# Designing a minibinder for a diphosphokinase

The target is 2-amino-4-hydroxy-6-hydroxymethyldihydropteridine diphosphokinase from Ammonifex.

Target sequence: MSIRVTAYIGLGSNLGDREENLRCAVRLLQDPGSIKMKRLAPLYRTAPLGEIDQPEFLNTVAEVATRLSPHQLAARLFQIEDELGRVRERHWGPRVVDLDLLLYDDLVLNEPDLVVPHPRLTERAFVVAPLAVLAPDMPLPGGFTASELAVALRKKQSIVQVKDVDWLG

Starting binder: MRGLTRRERRRALRREIRRLRGQAEWAVIYAARVRRDAKRDGRPPEETRALLERNAGWYRSLLRKLRRAIRAYRR

Every structure and binding outcome here is computed rather than measured.

## 1. Arg19→Tyr + Arg36→Tyr

Problem: If we make these changes to the parent (our best binder so far), do we lose affinity?

Solution: Yes, predicted affinity falls. On helix 1, Tyr19 still touches target Asp106 and adds a backbone hydrogen bond, while position 36 makes no lasting contact before or after. These contacts do not explain the loss.

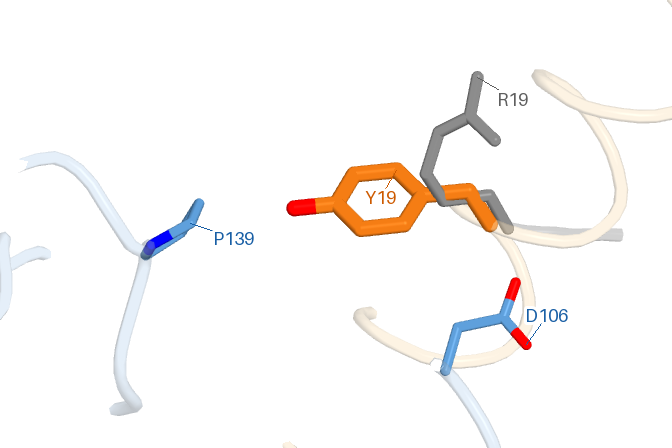
Arg19→Tyr near Asp106 and Pro139, with the old side chain gray, the new one orange and target residues blue. These views use one predicted model apiece and draw its polar contacts as dashes; a bond that most other predictions lack is treated as absent in the text.

## 2. Tyr30→Glu + Asn55→Glu

Problem: Does this pair help, hurt or make no difference?

Solution: It hurts predicted binding badly, leaving no reliable placement. In the parent, Tyr30 lies against target Pro141 and Gly142, and Asn55, on helix 2, hydrogen-bonds to the Gly142 backbone. Two carboxylates probably suit this uncharged loop poorly.

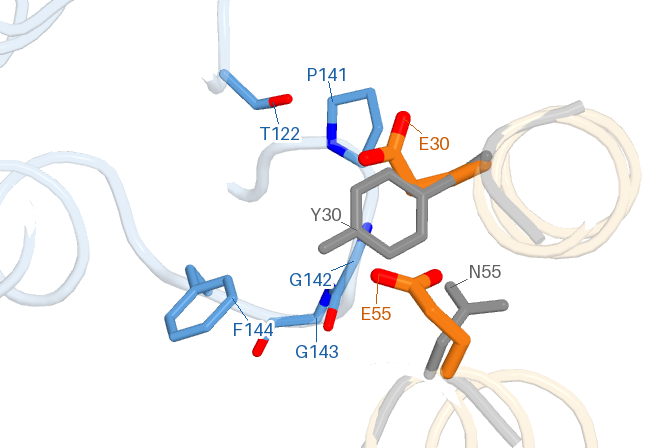
Tyr30→Glu + Asn55→Glu overlaid on the parent's pose, near target Pro141 and Gly142.

## 3. Tyr30→Arg + Arg54→Phe

Problem: Would this variant bind better or worse than the parent?

Solution: Far worse, by prediction, with its position uncertain. We remove the ring beside target Pro141, along with an arginine that hydrogen-bonds to Gly143, touches Phe144 and pairs with Glu148. Either loss could be responsible.

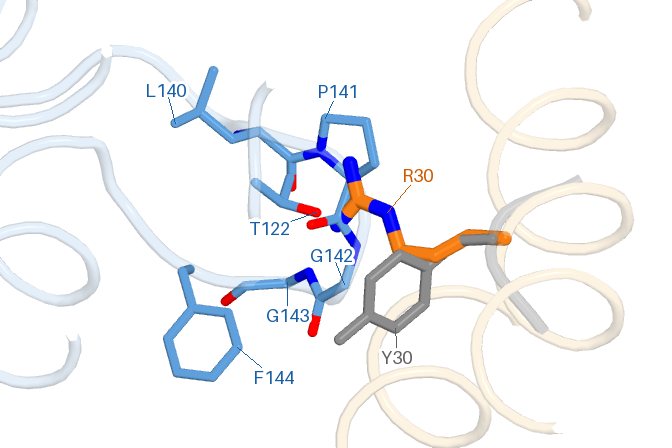
Tyr30→Arg overlaid on the parent's pose, near target Pro141 and Gly142.

## 4. Gly22→Asn + Arg33→Leu

Problem: Are these changes affinity-enhancing, affinity-reducing or affinity-neutral?

Solution: Affinity-enhancing, as modelled. Gly22 only grazes the target, whereas Asn22 hydrogen-bonds to both the backbone and side chain of target Asp106. Leu33 still touches target Pro119 but loses arginine's hydrogen bond. The new amide plausibly helps, though its effect is not isolated. Both changes enter the parent.

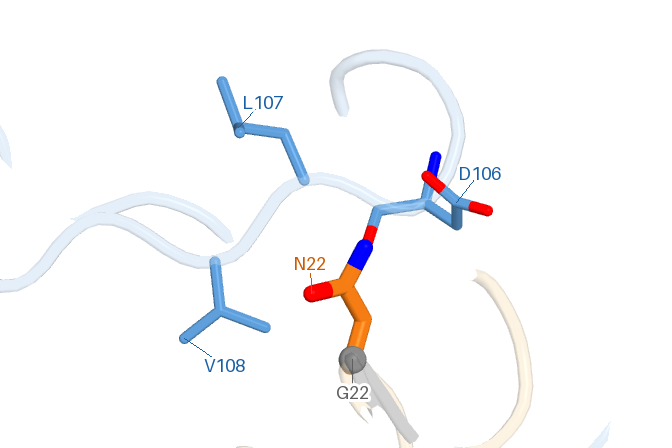
Gly22→Asn beside target Asp106, Leu107 and Val108.

## 5. Arg36→Trp + Trp58→Ile

Problem: Do we lose affinity with this pair?

Solution: Yes, predicted affinity falls sharply, and no dependable pose emerges. Replacing Arg36 should relieve repulsion from target Arg120. However, Trp58 covers target Leu140, Pro141 and Gly143, and isoleucine is probably too small to do that job.

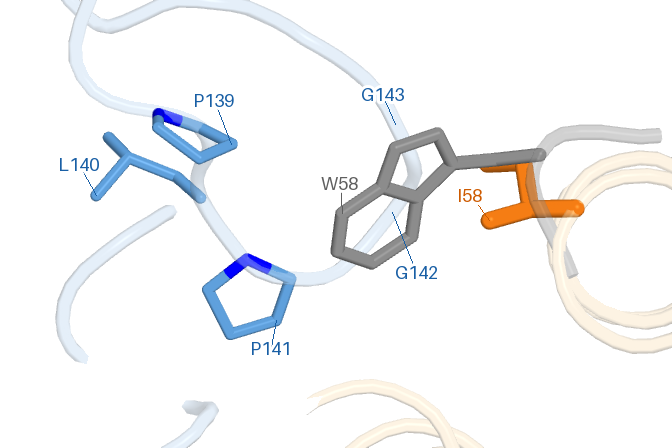
Trp58→Ile beside the target loop from Pro139 to Gly143.

## 6. Arg40→Lys + Arg54→Val

Problem: How do we rate this variant: helpful, harmful or neutral?

Solution: Harmful to predicted binding. Lys40 keeps a positive charge near target Arg120. Val54 touches target Gly142 but loses Phe144 and the hydrogen bonds to the Gly142 and Gly143 backbone. Those losses may outweigh a new salt bridge from binder Asp41 to Arg120.

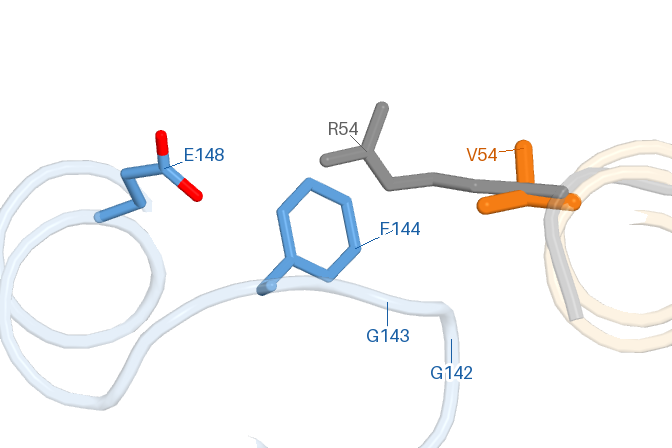
Arg54→Val near target Gly142, Gly143 and Phe144.

## 7. Arg18→Lys + Arg54→Gly

Problem: Should this bind better or worse than the parent?

Solution: Worse, the model predicts. Lys18, on helix 1, drops arginine's salt bridges to target Asp105 and Asp106. Gly54 has no side chain to bond with the target's glycine loop and only brushes Gly142. Either change could cost binding.

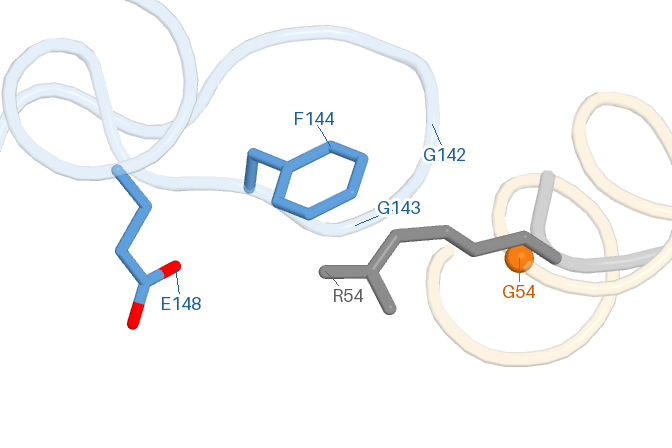
Arg54→Gly near target Gly142, Gly143 and Phe144.

## 8. Gln23→Tyr

Problem: Does this change enhance affinity, reduce it or leave it alone?

Solution: It enhances predicted affinity. Gln23 scarcely reaches target Pro139, while tyrosine rests against it. Aromatic faces pair well with proline rings, which likely explains the gain. Tyr23 joins the parent.

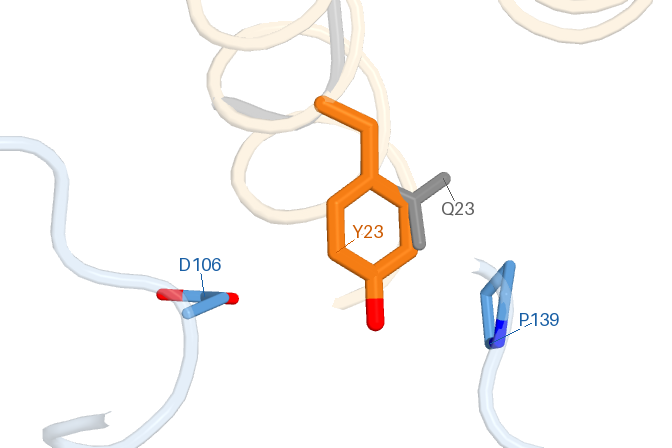
Gln23→Tyr near target Asp106 and Pro139.

## 9. Tyr30→Phe

Problem: If we remove this hydroxyl, do we lose affinity?

Solution: No, predicted affinity is kept. Phe30 stays against target Pro141 but loses Gly142, suggesting that the ring matters more than its hydroxyl. The parent retains tyrosine.

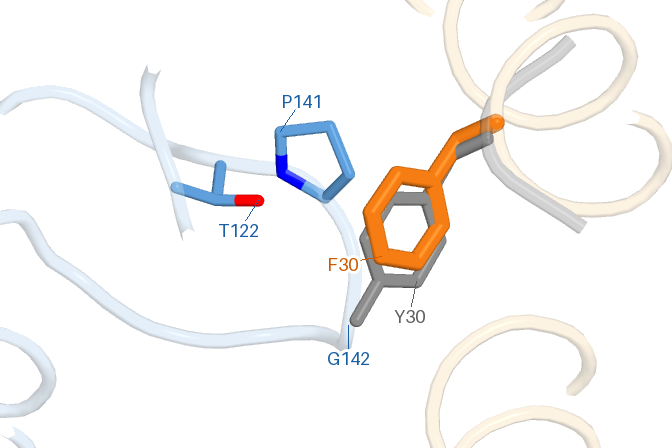
Tyr30→Phe near target Thr122, Pro141 and Gly142.

## 10. Trp26→Val + Arg40→Gln

Problem: Do these changes help, hurt or do neither?

Solution: They hurt predicted binding severely, and the binder cannot be placed with confidence. Trp26 spans target Leu103, Pro117, Leu140 and Pro141. Valine probably leaves much of that nonpolar patch unfilled, outweighing any relief from removing a charge near target Arg120.

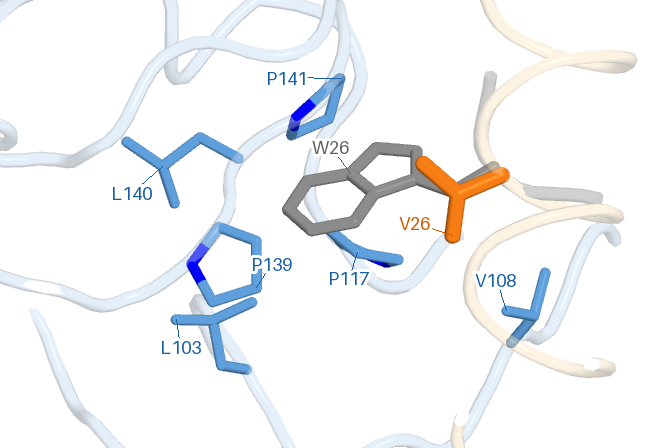
Trp26→Val among target Leu103, Pro117, Leu140 and Pro141.

## 11. Glu25→Met + Arg54→His

Problem: Would this variant bind better or worse than the parent?

Solution: Better, by prediction. Met25 offers target Val108 a nonpolar partner in place of a charged one. His54 keeps the Phe144 contact and hydrogen-bonds to the Gly143 backbone instead of Gly142. Binder Tyr23 and Trp26 gain contact with Asp106, although Asn55 loses its hydrogen bond. Either change may contribute, and both are carried forward.

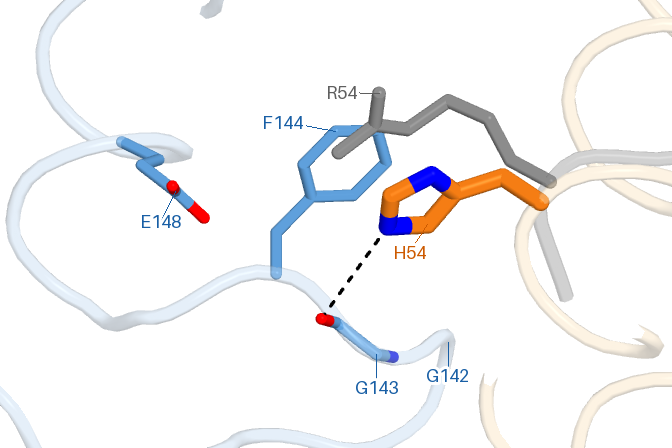
Arg54→His near target Gly142, Gly143 and Phe144.

## 12. Tyr23→Gln + Met25→Ile

Problem: Is this pair affinity-enhancing, affinity-reducing or affinity-neutral?

Solution: Affinity-reducing, as computed. Ile25 still meets target Val108, but Gln23 loses Asp106 and only skims Pro139. Since tyrosine alone helped in variant 8, its removal is the likelier cause.

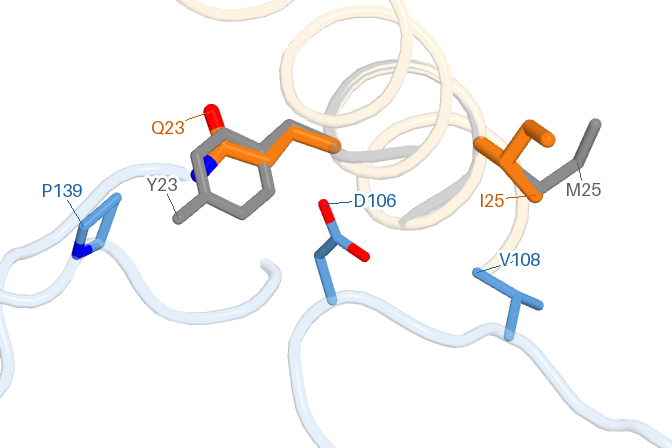
Tyr23→Gln + Met25→Ile near target Asp106, Val108 and Pro139.

## 13. Ile29→Leu

Problem: If we make this swap, do we lose affinity?

Solution: No, predicted affinity holds. Ile29 grazes target Val108, whereas leucine reaches Asn110. Binder Trp26 gains a backbone hydrogen bond to target Leu107 while Asn22 loses one to Asp106, so the shifts may cancel. The parent stands.

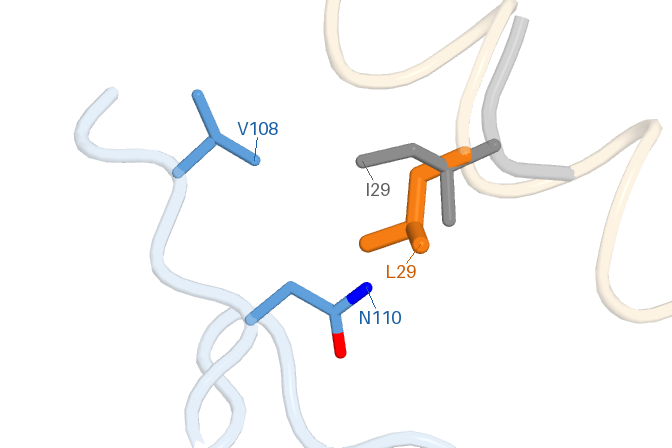
Ile29→Leu near target Val108 and Asn110.

## 14. Arg18→Asn + Met25→Val

Problem: Is this variant helpful, harmful or neutral?

Solution: Neutral, in the prediction. Val25 maintains contact with target Val108, while Asn18 gives up both salt bridges to Asp105 and Asp106. Those bridges seem dispensable, unless valine is compensating. We keep the parent.

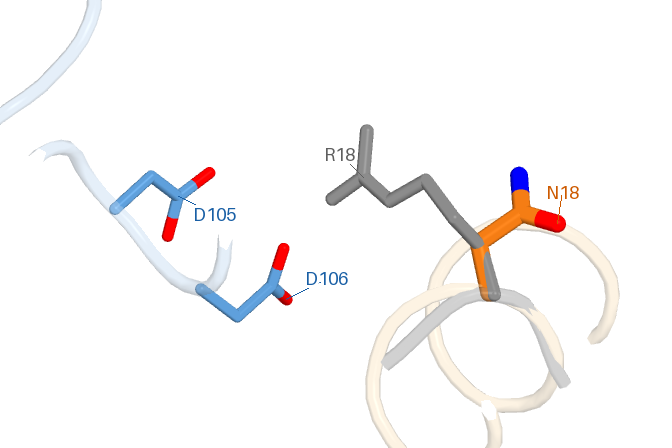
Arg18→Asn near target Asp105 and Asp106.

## 15. Arg18→Ile + His54→Leu

Problem: Should this bind better or worse than the parent?

Solution: Worse, as modelled. Ile18 loses the salt bridges. Leu54 touches target Phe144 but cannot hydrogen-bond to Gly143, and binder Trp26 loses Leu103 and Asp106. Given variant 14, position 54 is the stronger suspect.

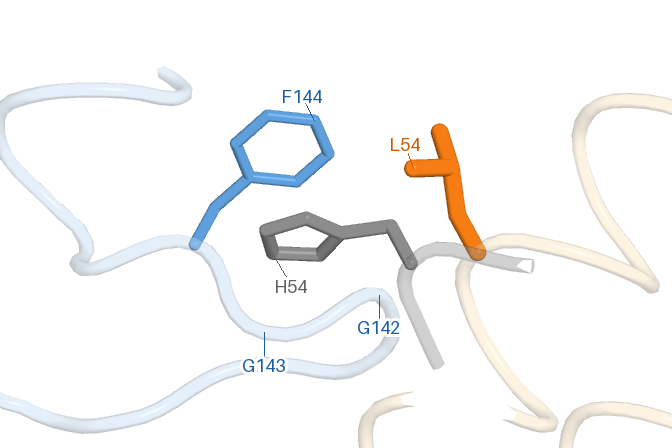
His54→Leu near target Gly142, Gly143 and Phe144.

## 16. Trp26→Tyr + His54→Arg

Problem: Do these changes enhance affinity, reduce it or leave it alone?

Solution: They greatly reduce predicted affinity. Tyr26 keeps target Pro117 and Pro141 and gains Val108, but loses Leu103, Leu140 and the hydrogen bond to Asp106. Arg54 bonds to Gly142, Gly143 and Glu148 and served in earlier parents, so the smaller ring at 26 is the likelier cause.

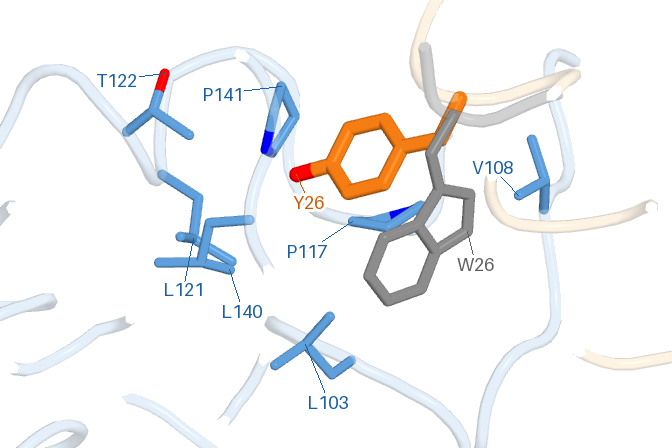
Trp26→Tyr among target Leu103, Val108, Pro117, Leu140 and Pro141.

## What this target wants

The best design is variant 11, carrying Gly22→Asn + Gln23→Tyr + Glu25→Met + Arg33→Leu + Arg54→His. It is predicted to bind far better than the start, with a confidently modelled interface.

Final binder: MRGLTRRERRRALRREIRRLRNYAMWAVIYAALVRRDAKRDGRPPEETRALLEHNAGWYRSLLRKLRRAIRAYRR

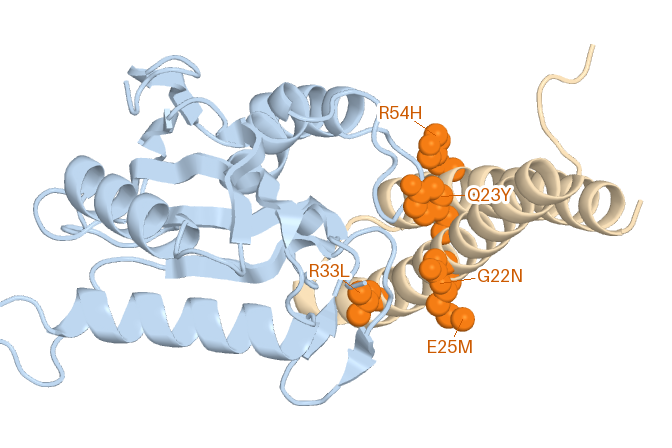
The final complex, with the target pale blue, the binder pale orange and side chains that differ from the start as orange spheres.

The predictions favor an aromatic core around the target's proline-rich loops: tryptophan at binder positions 26 and 58, tyrosine at 23, and tyrosine or phenylalanine at 30. Around that core, they favor asparagine at 22 for target Asp106, a nonpolar side chain at 25 for Val108, and a hydrogen-bond donor such as histidine at 54 for the glycine loop's backbone. Position 29 tolerates leucine, and the salt bridges from 18 appear optional.

They disfavor shrinking either tryptophan, putting a charge at 30, or placing glycine or a nonpolar side chain at 54. Each of these warnings comes from paired changes, so each remains an inference.